Designing an antibody against a Hint domain-containing protein

The surface this antibody covers on its target, a Hedgehog/Intein (Hint) domain-containing protein, has two parts. One is a long loop rich in small residues and prolines. The other is a neighboring patch of strands and loops where arginines mix with acidic side chains.

The target sequence is: MSDNFQNHQRGLESPADRHQAITPSDTAPVVPRPRALWCQTAGDLAIEDRDGTRLTYAVAAGQILPFRAVRVLATGTTATVYGWD

The starting antibody Fv is: VH: QITLKESGPTLVKPTQTLTLTCTFSGFLLNDKHDIVSWIRQPPGKALEWLASIEIAGGKINNPSLKSRLTVTKDTSKNQVVLTMTNMDPVDTATYYCARENYDVDNDYVETIWGQGTLVTVSS VL: DIQMTQSPSSLSTSVGDRVTITCRASQDSTNYLAWYQQKPGKAPKLLIYAAIKLASGVASRFSGSGSGTDFTFTISSLQPEDVATYFCQQDVKTPITFGQGTKLEIK

Modelled complex:
């Protein structure tokens, strides 16, 4: 039964159905903007939120951040991440 | 409605310091996704990025110009200022400021450039 | 630094023709690629960002394609007002770099 997703506007908890490898950039936003990040490797992840606030997270391999990052910054990022949207 | 205008001297002698001001009109000065960049274009040559400043606070300079560049902002005056030391005739170019904004509500990028100002460096 | 090489350096064609300009990046630029139009004496104008996304208010005859190192910019039907220099720009890695430009003229 797939009608629940076809007949409703996507909500905040709807599963992602596209993904991309994200190359960090200190200037360019991630397009399309992710709904979640998958951390392929452990390391540091520097990300920017909707208000322009930038924080660096220590992440583990296989970790999922349900976070709609505007940018994934090259400075401060050592983890490999994928975007889900 | 948003416009950017570069202002400053059009003639500079070698070794002098160039100061250019980018003044923008309109609003969204407190949009933290705004990035203001300085770009120059020598006559007949490709554009060269000089520096960027983010309204949220970050600064990035072109490493080929090392410590010659300083970019500052004054959000109360709607201005971004470029300072470039030790000018040389090879620095003769049209200097542009440009604003890039990411619209978080609509997920698109908007870019606006000033009209540019020609700066000639000669004796 | 990532060098951006455009082809051709100049192009002369007729109104209504399809125009294709290519841009090659010396390093993988993923989709962090923009196309600009610059008319003589004017500031550059963004046409395409993220390799394929049309900027707001830009005519639909303009399009972009490609990813990685090979990018293409297309005008589906050349109009007289499209006479300009077109250049690509990568934004994956600083320093931000631009292609040398393609001068487009009408025969």
């Amino acid at each position: 039964m797939s009608d629940n997703f076809q007949n409703h506007q996507r909500g905040l908890e709807s599963p992602a159905d596209r993904h991309q490898a994200i190359t960090p950039s200190d200037t360019a936003p991630v397009v399309p903007r992710p709904r979640a990040l998958w951390c392929q490797t452990a390391g540091d992840l520097a990300i920017e939120d909707r208000d322009g606030t930038r924080l660096t997270y220590a992440v583990a391999a296989g970790q999922i951040l349900p976070f709609r990052a505007v940018r994934v910054l090259a400075t401060g990022t050592t983890a490999t991440v994928y975007g889900w949207d | 409605q948003i416009t950017l205008k570069e202002s400053g001297p059009t003639l500079v002698k070698p070794t002098q310091t160039l100061t250019l001001t980018c003044t923008f009109s309109g609003f969204l000065l407190n949009d933290k996704h705004d990035i203001v960049s300085w770009i120059r274009q020598p006559p007949g040559k490709a554009l060269e990025w000089l520096a960027s400043i983010e309204i949220a606070g970050g600064k990035i300079n072109n490493p080929s110009l090392k410590s010659r560049l300083t970019v500052t902002k004054d959000t109360s005056k709607n201005q971004v200022v470029l300072t470039m030391t030790n000018m040389d005739p090879v620095d003769t170019a049209t200097y542009y400021c440009a604003r890039e904004n990411y619209d978080v509500d609509n997920d698109y990028v908007e870019t606006i450039w000033g009209q540019g100002t020609l700066v000639t460096v000669s004796s | 630094d990532i060098q951006m090489t455009q082809s051709p350096s100049s192009l002369s064609t007729s109104v209504g023709d399809r125009v294709t300009i290519t841009c090659r990046a010396s390093q993988d630029s993923t989709n962090y690629l923009a196309w600009y139009q610059q008319k003589p004496g004017k500031a550059p104008k963004l046409l395409i960002y993220a390799a394929i996304k049309l900027a707001s208010g830009v005519a639909s005859r303009f399009s972009g394609s490609g990813s990685g190192t090979d990018f293409t910019f297309t005008i589906s039907s050349l109009q007289p007002e499209d006479v300009a220099t077109y250049f690509c720009q990568q934004d994956v890695k600083t320093p931000i770099t631009f292609g040398q430009g393609t001068k487009l003229e009408i025969k």

Antibody residues are marked HC for heavy chain or LC for light chain, with sequential numbering along each, and unmarked residues belong to the target. Each candidate is made from, and compared with, the best design so far, called the reference. All structures and outcomes come from computation, not from experiment.

What does LC Y32F do in CDR-L1? The candidate ranks worse. The tyrosine rests against target T23, S25 and A28 and hydrogen bonds to the T23 backbone. Phenylalanine lacks the hydroxyl, a plausible cause, but the model finds no reliable binding position in which to check.

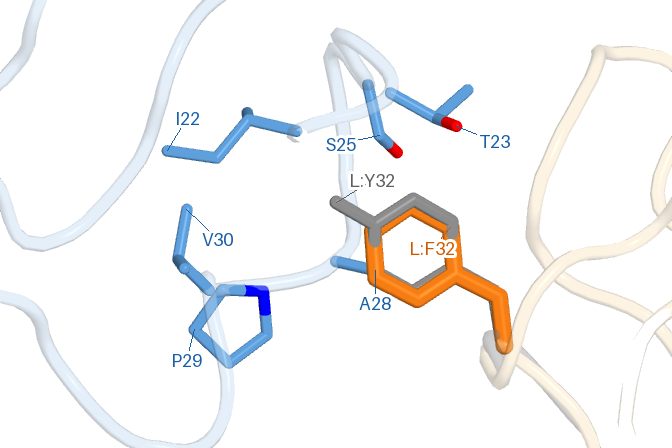
LC Y32F near target T23, S25 and A28, with the old side chain gray, the new one orange and target residues blue. Dashes in these pictures mark polar contacts in a single prediction; the discussion ignores those that don't recur across predictions.

How does LC Y32H fare alongside HC V104W and HC D105S in CDR-H3? Together they rank worse. In the reference, HC V104 touches target R50 and bonds through its backbone to R33, while HC D105 forms a salt bridge with R50. Serine cannot supply that charge, but the predicted complex is too uncertain to show which substitution matters.

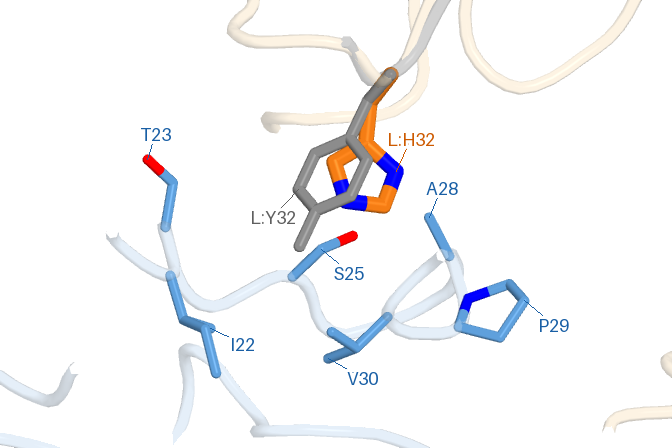
LC Y32H, laid onto the reference pose, near target T23, S25 and A28.

What about HC G57H in CDR-H2? This ranks better and becomes the reference. Glycine makes no lasting contact, whereas histidine lies against target R54 and hydrogen bonds to the G52 backbone. A ring that can both pack and bond probably suits this spot. HC K59 also gains a salt bridge with target D26.

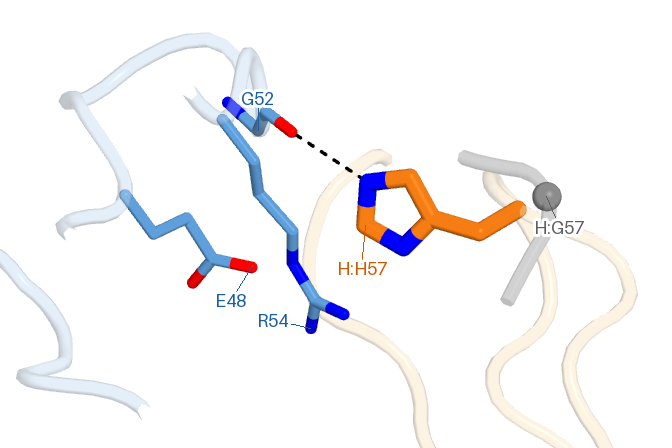
HC G57H with target E48, G52 and R54.

What follows from HC I60F in the same loop? It ranks better and is carried forward. The isoleucine, which touches target D26 in the starting design, has no consistent contact in the current reference. Phenylalanine meets D26 and T27, suggesting that its larger ring spans the gap. The HC K59 salt bridge disappears, as does the contact of LC D91 with target A28.

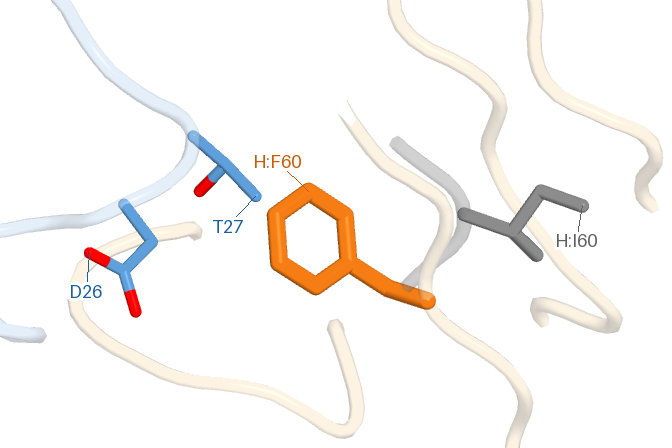
HC I60F beside target D26 and T27.

How do HC H33Y, HC E100N and LC V92I work together? The combination ranks worse. In CDR-H1, HC H33 sits against target E48, R50 and V70, hydrogen bonding to E48 and the R50 backbone. Tyrosine keeps the packing but bonds instead to the D49 and G52 backbones. HC N100 loses the glutamate's faint contacts, and HC F60 leaves target T27, although LC I92 and LC I96 gain contact there. The lost E48 bond may matter, but no substitution is isolated.

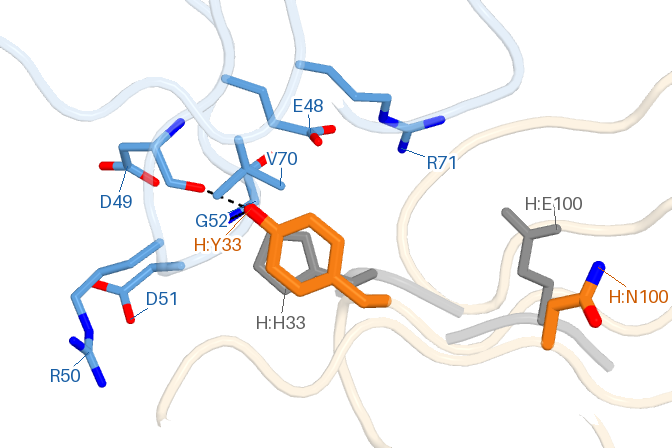
HC H33Y and HC E100N among target E48, R50, G52, V70 and R71.

What happens with HC D107I plus LC Y32L? The pair ranks far worse. HC D107 in CDR-H3 forms salt bridges with target R33 and R68, which isoleucine only grazes. LC L32 still touches target T23 and A28, but gives up S25 and the bond to the T23 backbone. Each substitution trades polar chemistry for hydrocarbon, so either could be costly.

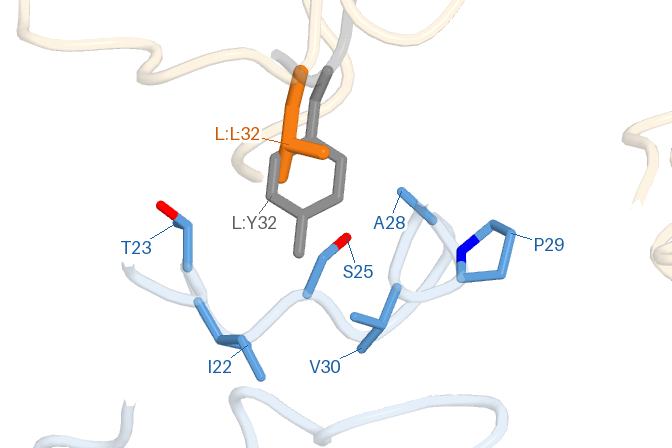
LC Y32L near target T23, S25 and A28.

And LC Y32T with LC V92N? This also ranks far worse. The short threonine retains only target A28 of the tyrosine's partners, while LC N92 preserves the valine's contacts with T23 and S25. That points toward the missing tyrosine, though more distant interactions go too, including the salt bridge from HC D107 to target R33.

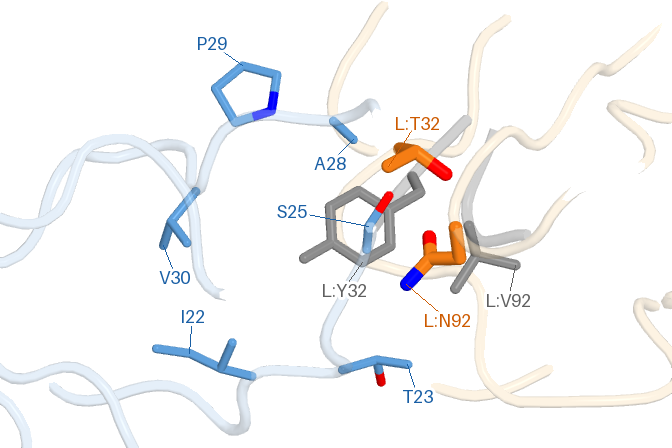
LC Y32T and LC V92N beside target T23, S25 and A28.

What is the effect of HC H57N alone? It ranks worse than the reference. Asparagine still lies against target R54, but the histidine's hydrogen bonds, which now involve R54 as well as the G52 backbone, are gone. Polarity alone seems insufficient without the ring's reach and geometry.

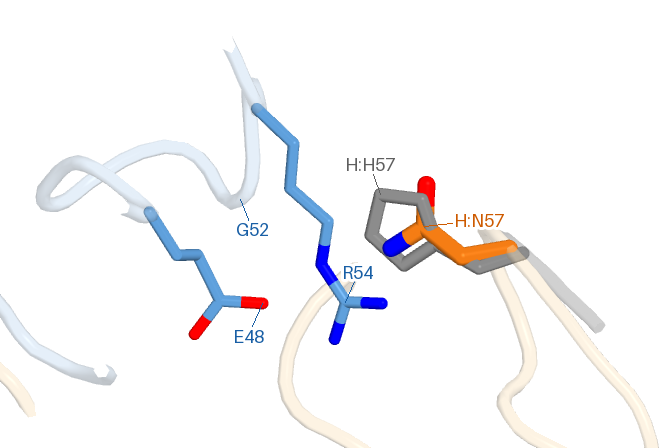
HC H57N with target E48, G52 and R54.

Where does LC Y32F land when paired with the framework substitution LC Y49F? The candidate ranks far worse. LC F32 stays against target T23, S25 and A28, and LC F49 keeps the contact with V31. The visible loss is the hydrogen bond to the T23 backbone. Since LC Y32F alone also ranks worse, its missing hydroxyl is the likely suspect, although LC Y49F may contribute.

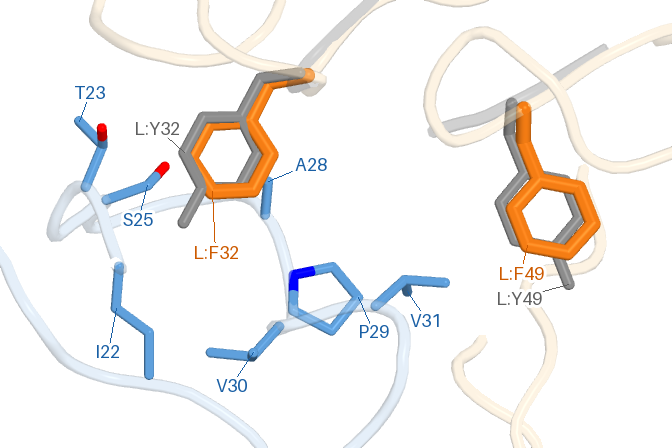
LC Y32F and LC Y49F along target T23, S25, A28 and V31.

What comes of HC K32P with HC Y108E? The pair ranks better, and both enter the reference. In CDR-H1, the lysine touches target D51, while proline covers D51 and G52 and may also stiffen its loop. HC position 108 has no stable contact before or after, but an indirect effect is possible, so the credit cannot be assigned.

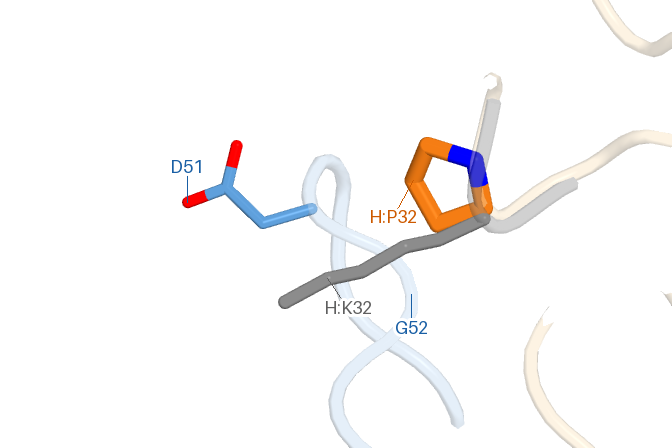
HC K32P next to target D51 and G52.

How does HC Y102F fare in CDR-H3? It ranks about the same, and the reference keeps tyrosine. Either ring sits against target P29, R33 and V70, so this hydroxyl appears dispensable. HC I35 picks up a contact with target T27, to no evident benefit.

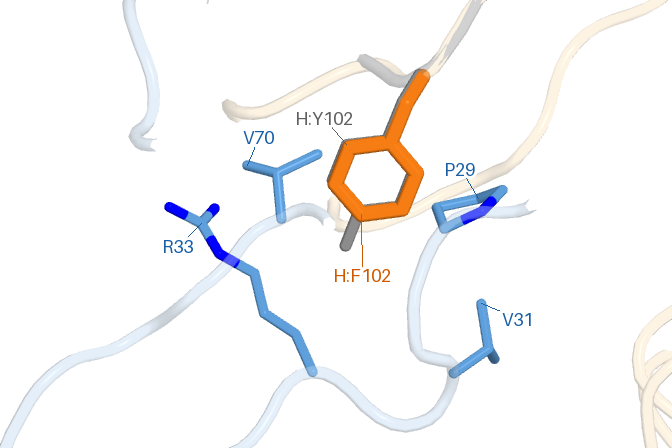
HC Y102F among target P29, V31, R33 and V70.

What about HC E110D together with LC K53Y? The ranking hardly moves, and neither is kept. In CDR-L2, tyrosine reaches target V31 and P32, where lysine has no firm contact. HC position 110 remains unengaged. Meanwhile HC D107 exchanges its salt bridges for contact with target P32 and a bond to the R33 backbone, so gains and losses may cancel.

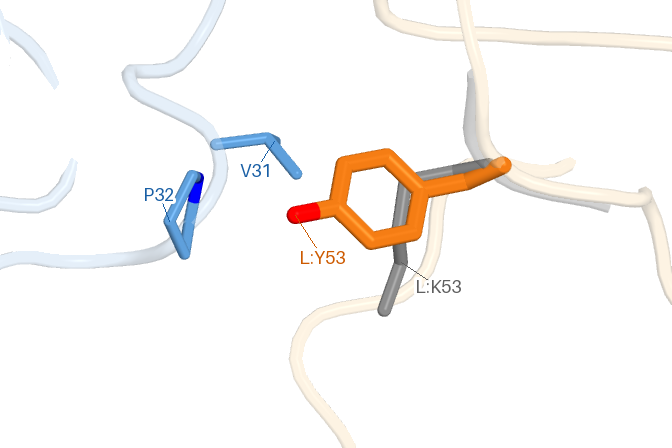
LC K53Y beside target V31 and P32.

What do HC H33E, HC H57A and LC V92A do in combination? They rank far worse. No dependable complex emerges, so the new contacts are unknown. The alanines remove side chains that meet target G52, R54 and T23, and glutamate would put a negative charge where HC H33 bonds to the acidic E48. Repulsion there is plausible but unproven.

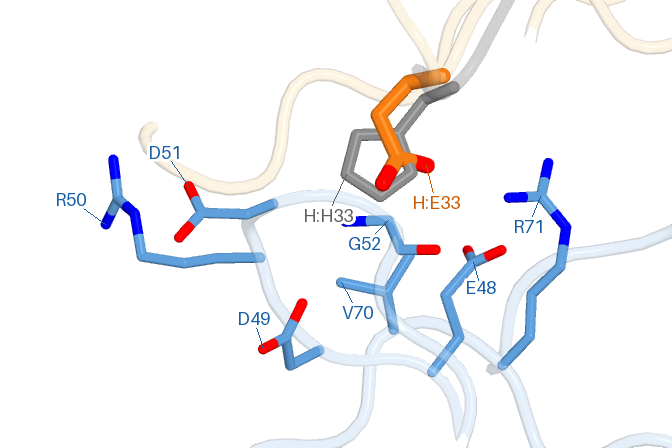
HC H33E, laid onto the reference pose, near target E48, R50 and V70.

How does HC D107W with LC V92I compare? It ranks far worse. LC I92 maintains the valine's contacts with target T23 and S25, but tryptophan merely brushes R33 and R68, and HC F60 loses T27. As with isoleucine at HC position 107, the missing salt bridges are a likely cost.

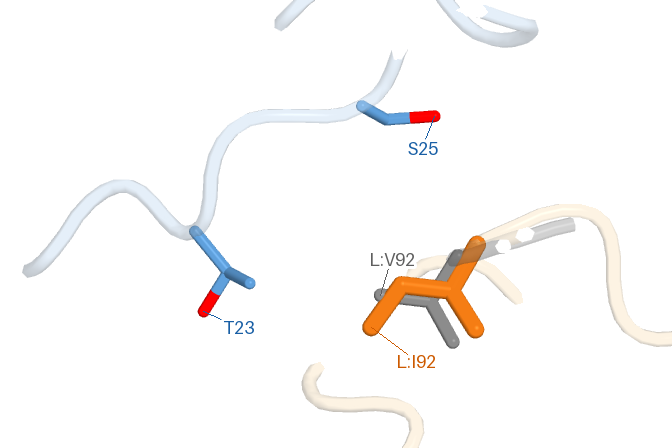
LC V92I beside target T23 and S25.

What does LC K53Y do on its own? The candidate ranks level with the reference, which stays unchanged. Tyrosine again adds contact with target V31 and P32, this time with no losses elsewhere. Extra contact does not necessarily improve a design.

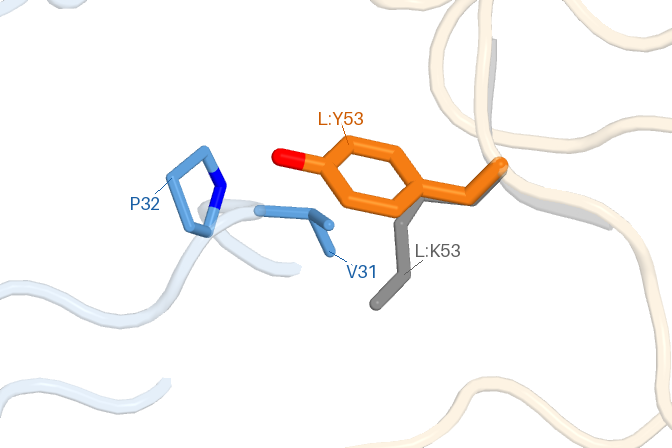
LC K53Y with target V31 and P32.

And if LC K53Y comes with HC I35L and LC S29I? This set ranks better and is adopted whole. The tyrosine lies on target V31 and P32 as before. HC L35 only skims T27, where isoleucine skims T27 and R71, and LC position 29 has no regular contact in either form. The contacts do not explain the gain.

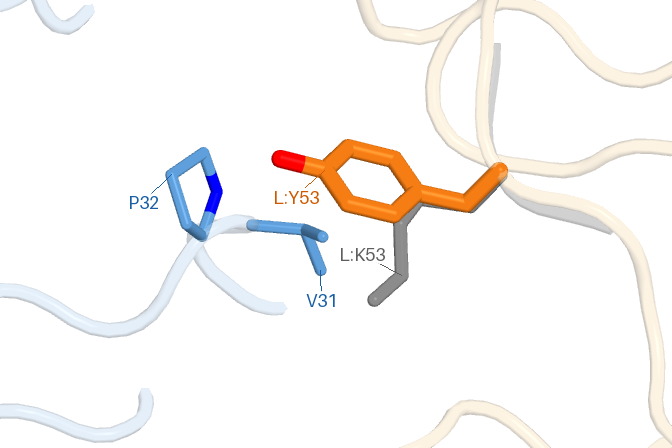
LC K53Y near target V31 and P32.

That candidate is the best of the series and ranks far better than the start, with a confidently predicted interface. It carries HC K32P, HC I35L, HC G57H, HC I60F, HC Y108E, LC S29I and LC K53Y.

Its sequence is: VH: QITLKESGPTLVKPTQTLTLTCTFSGFLLNDPHDLVSWIRQPPGKALEWLASIEIAHGKFNNPSLKSRLTVTKDTSKNQVVLTMTNMDPVDTATYYCARENYDVDNDEVETIWGQGTLVTVSS VL: DIQMTQSPSSLSTSVGDRVTITCRASQDITNYLAWYQQKPGKAPKLLIYAAIYLASGVASRFSGSGSGTDFTFTISSLQPEDVATYFCQQDVKTPITFGQGTKLEIK

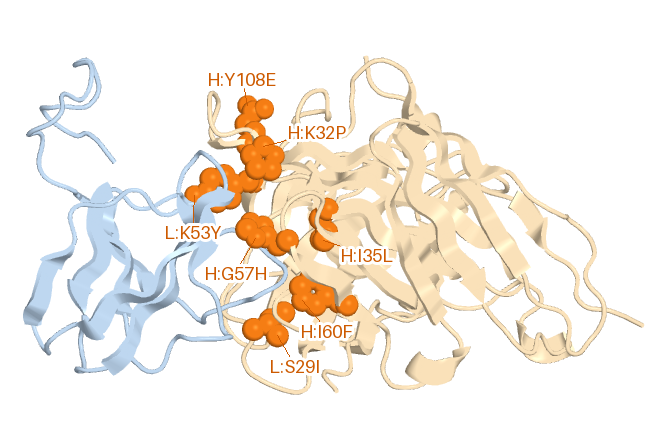
The whole final complex, with the target pale blue, the binder pale orange and side chains that differ from the start as orange spheres.

On the target's charged patch, the predictions favor acids facing the arginines: HC D107 for R33 and R68, HC D105 for R50, and HC E54 for R54. Support is strongest for HC D107, although it only ever changes in company, and HC E54 is never varied. Histidine is preferred to glycine or asparagine at HC position 57, beside target G52 and R54. It also appears to suit HC position 33, beside E48.

Along the long loop, the predictions favor aromatic rings. LC Y32 combines packing with a bond to the target T23 backbone, and every candidate that replaces it ranks worse or far worse. HC F60 covers D26 and T27, while HC position 102 accepts tyrosine or phenylalanine. For predicted binding, the changes to avoid are removing the ring or hydroxyl of LC Y32, putting a hydrophobic residue in place of HC D107, and giving up the hydrogen bonds of HC H33 or HC H57.